Scientist: The target is sirohydrochlorin cobaltochelatase from Betaproteobacteria, possibly just one domain of it: MTGLILFAHGARDPRWAQPFRRLQMMLSEQQPQHQVALAYLELMSPRLPDAVAAMVAQGITHIDIAPMFLGVGAHMRDDFPAIMAELNIQYPHVELAVLPVLGESEELLQRIADWVMQGVKG

The starting binder is a nanobody: EVQLVESGGGVVQPGGSLRLSCAASGFPVNEDLMAWYRQAAGIERELIASITSSGGTIYVDSVKGRFTISRDNSENTMYLQMNSLRAEDTGLYYCARIQFFFFQKIYWGQGTLVTVSS

Computed backbone of the complex, before any changes:
Amino acid sequence: MTGLILFAHGARDPRWAQPFRRLQMMLSEQQPQHQVALAYLELMSPRLPDAVAAMVAQGITHIDIAPMFLGVGAHMRDDFPAIMAELNIQYPHVELAVLPVLGESEELLQRIADWVMQGVKG
Amino acid sequence: EVQLVESGGGVVQPGGSLRLSCAASGFPVNEDLMAWYRQAAGIERELIASITSSGGTIYVDSVKGRFTISRDNSENTMYLQMNSLRAEDTGLYYCARIQFFFFQKIYWGQGTLVTVSS
């Protein structure tokens, strides 16, 4: 069984996470051999280390981390590498792989552009 | 062009000290996560210490209190001060630049050999 963590920023209002919960459900249905979880940088639970710990406790040894950001701000540039370094030290036998952020995918950007243009009157 | 050049390895007796250097070129040494990895014979390369863009440091338990990672931004160089060396510290030491974002990649140096033997 392979783990997949959707890693999002988090917000004080829990309704902020509704789109990510929907995405989690869609991925779980498409990939029943994956355990799909949500984790947050701040303000919401679980935090990324806690989500990894839970998967390792279930015997998962390969975890993909999907950052749910279009862009990467200064806090993310500092905080995420620190979290990853600590996790690699704590779980040296677990493969932790980081998928491209959403804004790094030309395919996704093209789909977003198409979607936006469908909404534009013209 | 990104380059990482390690130096400072050598032969030392148990309990001794070495200071490794990693000269970086092609990028500022404080731009991304920088790390030291160690590879002993027959074992996969392991992360032993890292330093973040903001200067935070992280160590594997086996080197805490003995090794200190640091950097000098004006010299564009990262360091590893290794004290109280043990036979188990013998191996190739690699400097690494780790990018997580915008074409995720690890850049490696050539390695410098550290041998701890009496």

Where does it sit?

Colleague: It lies across a helical stretch of the target, from Met76 to Ile89, and a neighbouring strand and loop around Val98. Numbering runs sequentially along each chain, with no antibody scheme. All the structures and binding effects here are computed, not measured.

Scientist: Each mutant is compared with the running best, initially the starting design. What happens with L33Q in CDR1 and F102Y in CDR3?

Colleague: The pair ranks worse. Beforehand, binder Leu33 rests on target Pro81, while binder Phe102 meets target Val72, Arg77 and Glu104. Both mutations add polarity, but the mutant has no reliable pose, and neither can be blamed alone.

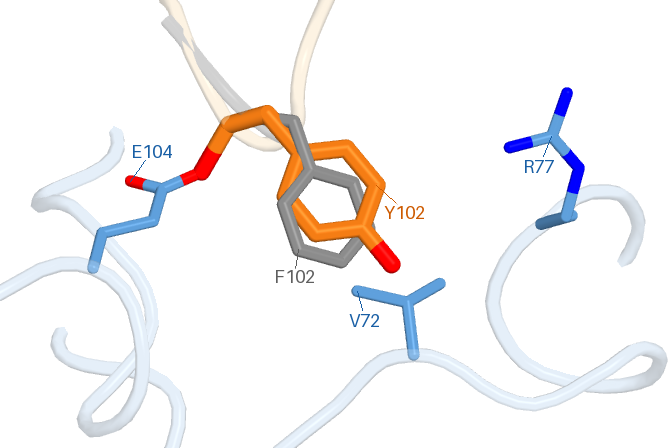
F102Y is shown by target Val72, Arg77 and Glu104, with the old side chain gray, the new one orange and target residues blue. Dashes in these pictures mark polar contacts in a single prediction; the description keeps to bonds found in a majority of the models.

Scientist: What about L33D with S53G in CDR2?

Colleague: That is a large predicted loss, and the binding position becomes uncertain. Aspartate may be a poor substitute for leucine against the nonpolar ring of target Pro81. Binder Ser53 only grazes target Asp78, though glycine could also loosen its loop.

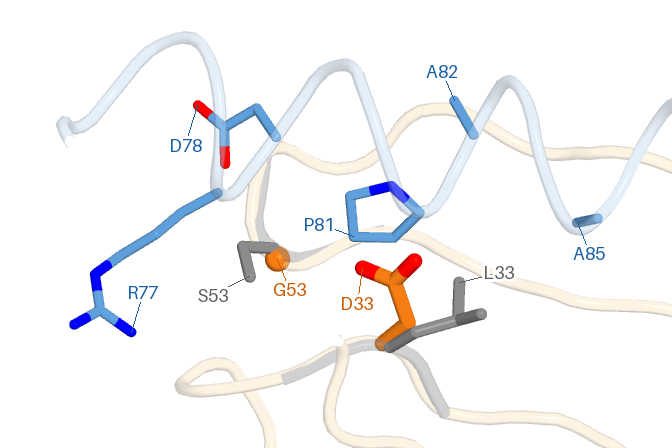
L33D and S53G are overlaid on the earlier pose, near target Asp78 and Pro81.

Scientist: And I58Y, also in CDR2?

Colleague: It is expected to hurt badly. Binder Ile58 fits against Ala82, Glu86 and Ile89 along the target's helix. The mutant cannot be placed with confidence, but a tyrosine ring is plausibly too bulky for that spot.

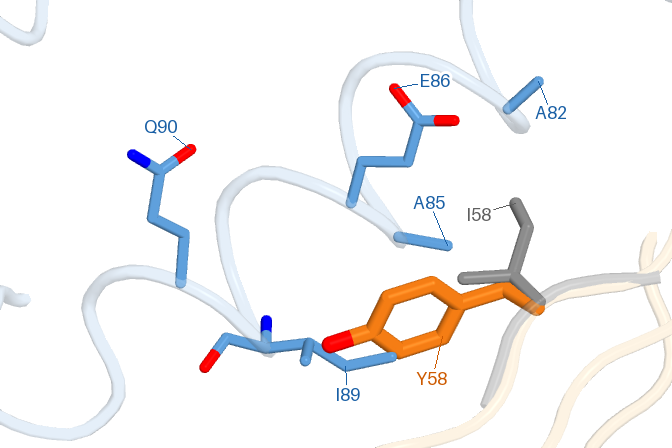
I58Y is overlaid on the earlier pose, beside target Ala82, Glu86 and Ile89.

Scientist: How does F101E in CDR3 fare?

Colleague: Predicted affinity decreases sharply. Binder Phe101 occupies a hydrophobic patch formed by target Val72, Met76, Phe80 and Val101. Glutamate gives no dependable pose, probably because burying a charge there means shedding water with little in return.

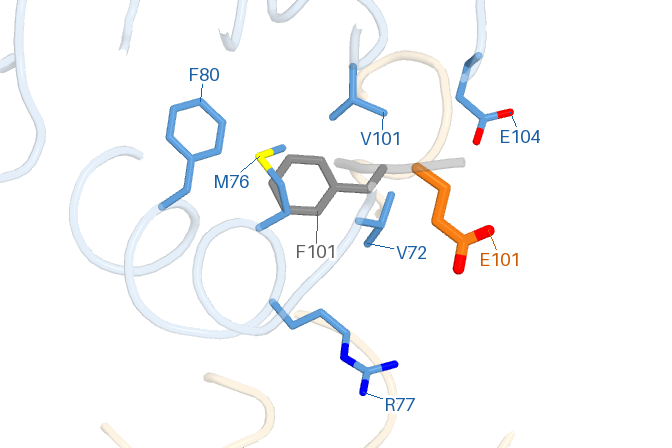
F101E appears among target Val72, Met76, Phe80 and Val101.

Scientist: What does S54D in CDR2 do?

Colleague: It ranks far worse. Binder Ser54 makes only glancing contact with target Asp78, but an aspartate would bring two negative charges close together. Repulsion is a reasonable inference, although the mutant's placement is unresolved.

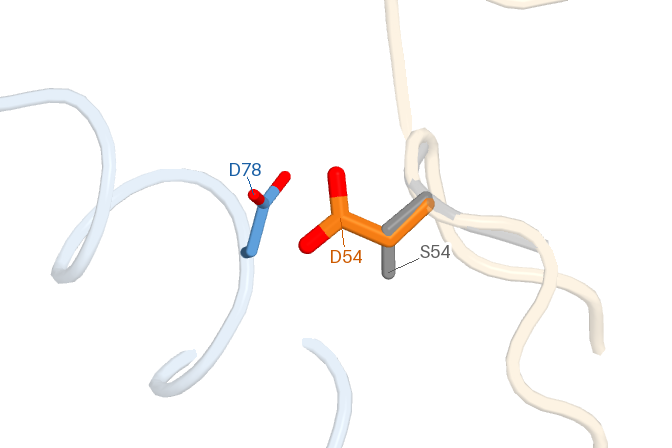
S54D is overlaid on the earlier pose, next to target Asp78.

Scientist: And F102K in CDR3?

Colleague: It brings a large predicted gain and becomes the running best. Binder Lys102 keeps contact with target Glu104, giving up the backbone hydrogen bond to it and the contacts with target Val72 and Arg77. Meanwhile, binder Phe101 gains a backbone-to-backbone hydrogen bond with target Val101. A flexible, positive side chain may suit the nearby acid and let the loop settle, though no salt bridge appears.

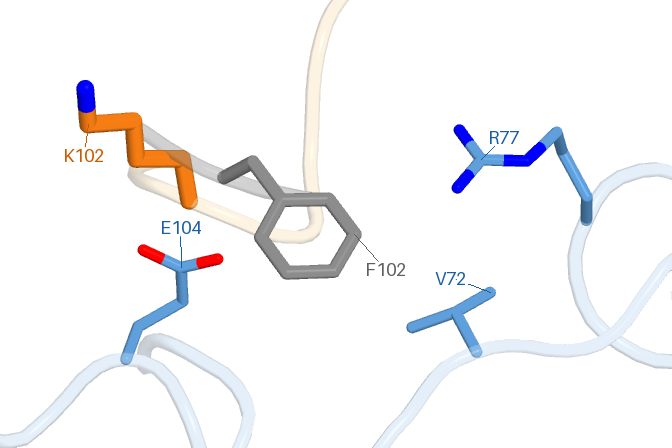
F102K is shown with target Val72, Arg77 and Glu104.

Scientist: With Lys102 carried forward, what about S53K?

Colleague: It is predicted to be harmless, ranking about the same, so serine stays. In this background, either residue hydrogen-bonds to target Asp78 through its backbone, which may explain why the swap matters so little.

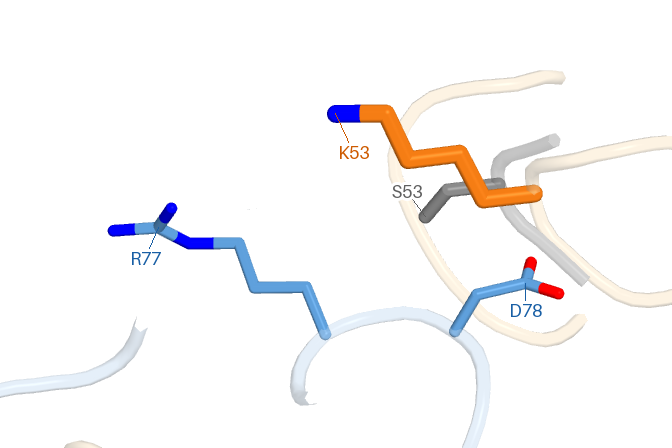
S53K appears beside target Arg77 and Asp78.

Scientist: And T52K, next door?

Colleague: That mutation is predicted to be very harmful. Binder Thr52 sits against target Ala82, whereas the lysine mutant has no trustworthy pose. So close to the helix, there is probably too little room for a long, charged side chain.

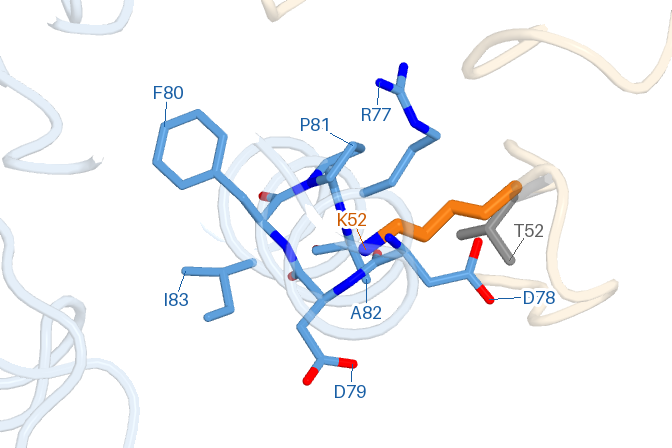
T52K is overlaid on the earlier pose, near target Asp78, Pro81 and Ala82.

Scientist: What comes of Q104N in CDR3?

Colleague: A large predicted loss. Binder Gln104 lies against target Ala97 and Val98 and hydrogen-bonds to the Val98 backbone. Asparagine bonds to the backbone of target Leu96 and Val98 but loses that packing. Despite some new contacts elsewhere, binder Phe101 loses its bond to target Val101, and binder Lys102 leaves target Glu104. The shorter side chain may pull the loop out of position.

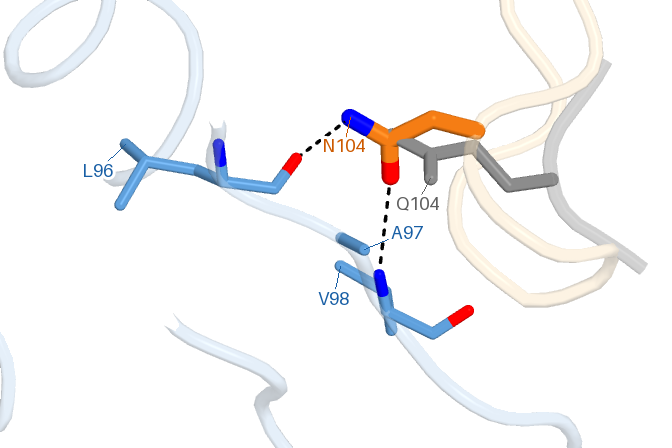
Q104N is shown along target Leu96, Ala97 and Val98.

Scientist: How about L33K with F101L?

Colleague: Together they rank far worse, with no clear binding arrangement. Lysine would put a charge by target Pro81, and leucine may fill the patch around target Met76 and Phe80 less fully than phenylalanine does. Their effects cannot be separated.

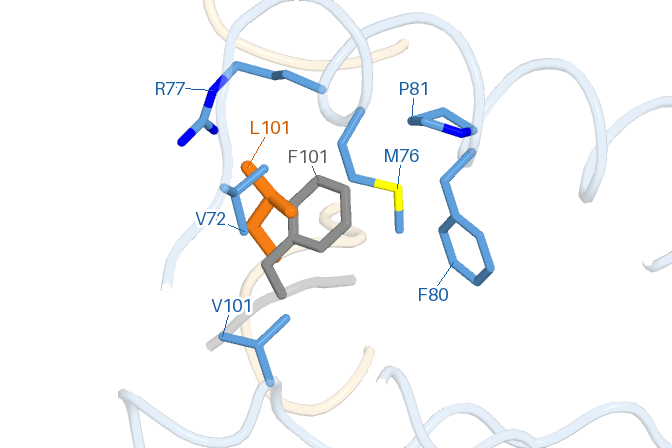
F101L is overlaid on the earlier pose, among target Val72, Met76, Phe80 and Val101.

Scientist: What does G56R in CDR2 do?

Colleague: Predicted affinity increases, making this the running best. Binder Gly56 has no lasting contact with the target, while arginine forms a salt bridge with target Asp79 and leans on Ala82. Its reach and positive charge seem well matched to this acidic part of the helix.

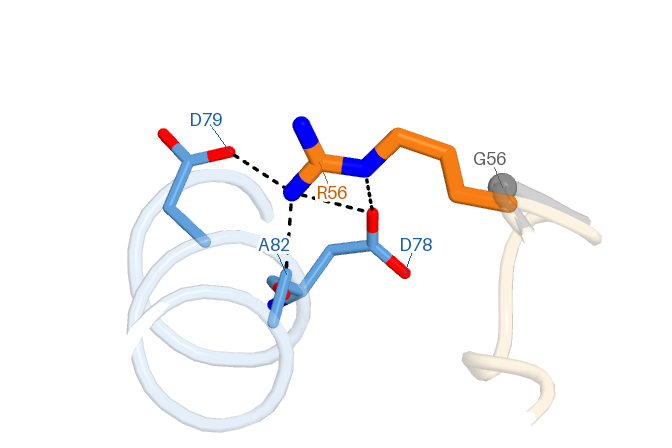
G56R appears with target Asp78, Asp79 and Ala82.

Scientist: And R56F at the same position?

Colleague: It is expected to hurt, so arginine stays. Phenylalanine preserves the contact with target Ala82 but loses the salt bridge to Asp79. That suggests arginine's charge contributes something packing alone does not.

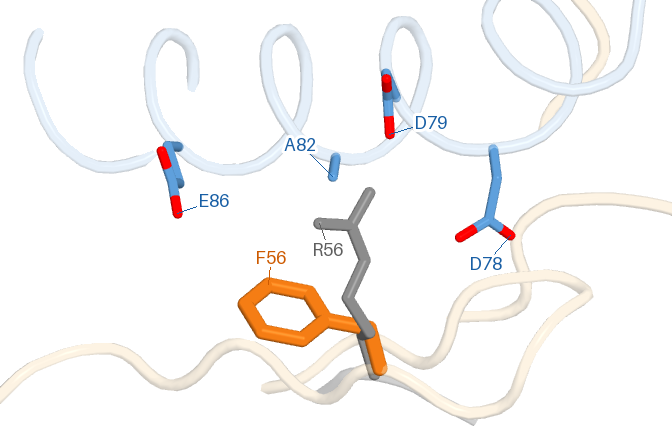
R56F is shown near target Asp79, Ala82 and Glu86.

Scientist: What happens with K102N and F103P in CDR3?

Colleague: Predicted affinity decreases steeply, and no pose is convincing. Asparagine removes the positive charge beside target Glu104. Binder Phe103 has no stable target contact to lose, but proline could distort the loop's backbone. Either or both may be responsible.

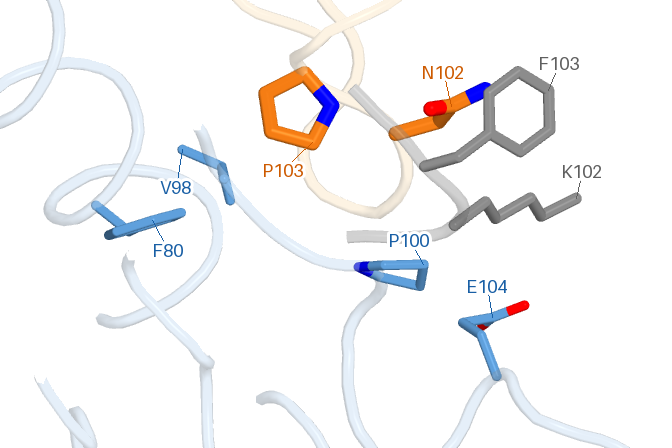
K102N and F103P appear with target Phe80, Val98, Pro100 and Glu104.

Scientist: And F101Y with Q104M?

Colleague: This mutant ranks far worse. Binder Tyr101 keeps the contact with target Val72 and the backbone bond to Val101, but stops packing against Met76, Arg77, Phe80 and Val101. Its hydroxyl may be unwelcome in that largely oily patch. Binder Met104 still touches target Val98 but lacks glutamine's hydrogen bond, and binder Ser53 also loses its bond to target Asp78. Each mutation's share is unknown.

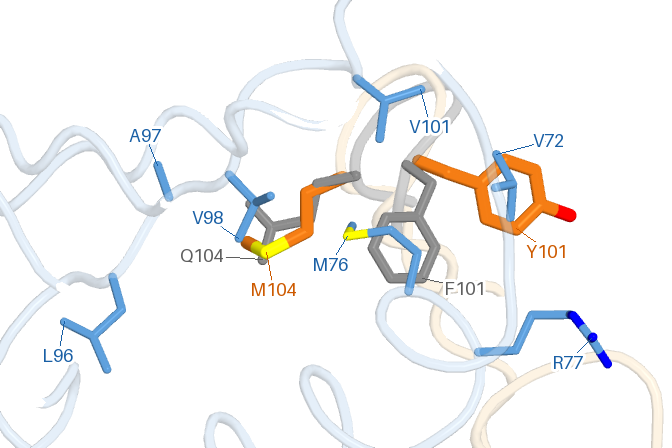
F101Y and Q104M are shown with target Val72, Met76, Val98 and Val101.

Scientist: How does L33D fare alongside S50P in CDR2?

Colleague: The combination is predicted to be very harmful. Binder Asp33 still meets target Pro81, and Pro50 rests on target Ala85, which serine only brushes. CDR3 even gains contacts, including a salt bridge from Lys102 to target Glu104. However, binder Ser53 and Ser54 lose their backbone bonds to target Asp78, and framework Leu47 leaves target Ile89. A buried charge, a strained CDR2, or both could outweigh the additions.

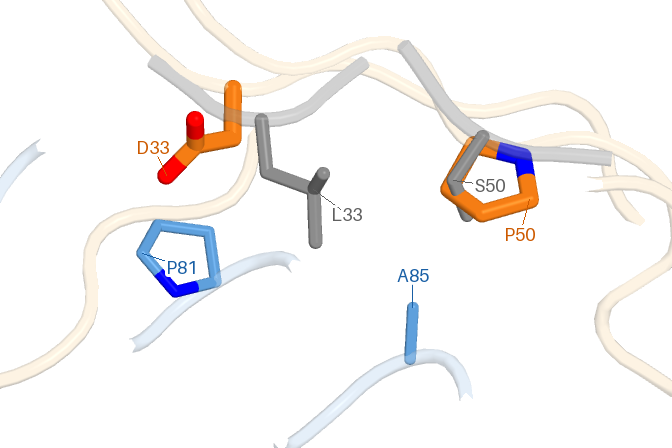
L33D and S50P appear beside target Pro81 and Ala85.

Scientist: What about Q99E with F103G in CDR3?

Colleague: They are expected to help, and the mutant becomes the running best. Binder position 99 has no persistent target contact before or after, and Gly103 only skims target Val98, Leu99 and Pro100, so direct contacts explain little. Elsewhere, binder Ser53 gains a hydrogen bond to target Asp78, and binder Gln104 trades packing on target Ala97 for a backbone-to-backbone bond with Val98. The loop may settle differently, but neither mutation can take sole credit.

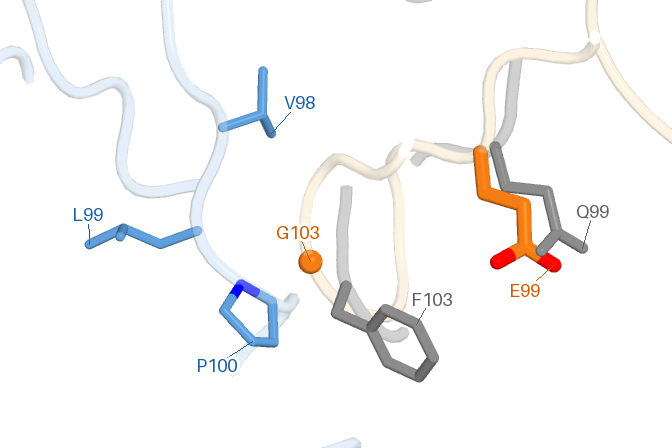
F103G and Q99E are shown with target Val98, Leu99 and Pro100.

Scientist: Which design is best overall?

Colleague: The one carrying G56R, Q99E, F102K and F103G, which ranks far better than the start and has a confidently predicted interface: EVQLVESGGGVVQPGGSLRLSCAASGFPVNEDLMAWYRQAAGIERELIASITSSGRTIYVDSVKGRFTISRDNSENTMYLQMNSLRAEDTGLYYCARIEFFKGQKIYWGQGTLVTVSS

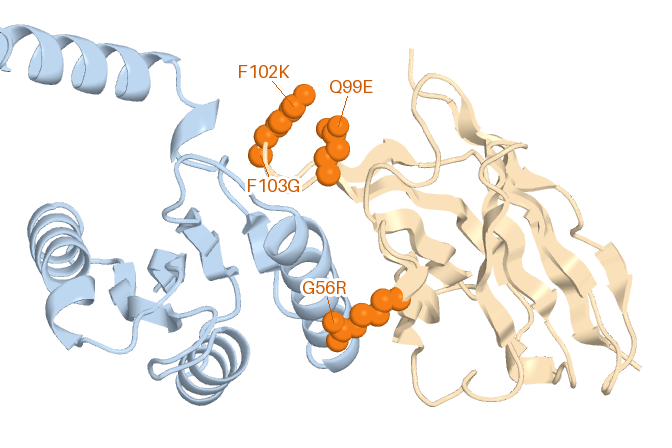
The whole final complex shows the target in pale blue and the binder in pale orange, with side chains that differ from the start as orange spheres.

Scientist: So what does this target want from a binder?

Colleague: The predictions favor a hydrophobic centre with well-placed polar groups around it. In CDR3, Phe100 and Phe101 cover the surface around target Phe80, although Phe100 is never varied. Binder position 104 seems to need glutamine's length and amide to both pack against and bond with target Val98.

Along the helix, they favor binder Leu33 on target Pro81, and compact Thr52 and Ile58 by target Ala82. Framework Leu47 and Val60, also unvaried, cover target Ile89. Small polar residues at binder positions 52 to 54 hydrogen-bond to target Asp78, with lysine tolerated at 53. Positive charge suits particular places: binder Arg56 bridges to target Asp79 and Glu86 in the final design, and binder Lys102 lies against target Glu104.

The predictions argue against an acid at binder position 54 or 101, lysine at 52, tyrosine at 58 and a shorter amide at 104. Polar residues at 33, proline at 50 or 103, and leucine or tyrosine at 101 also look unfavorable, though that evidence comes only from paired mutations.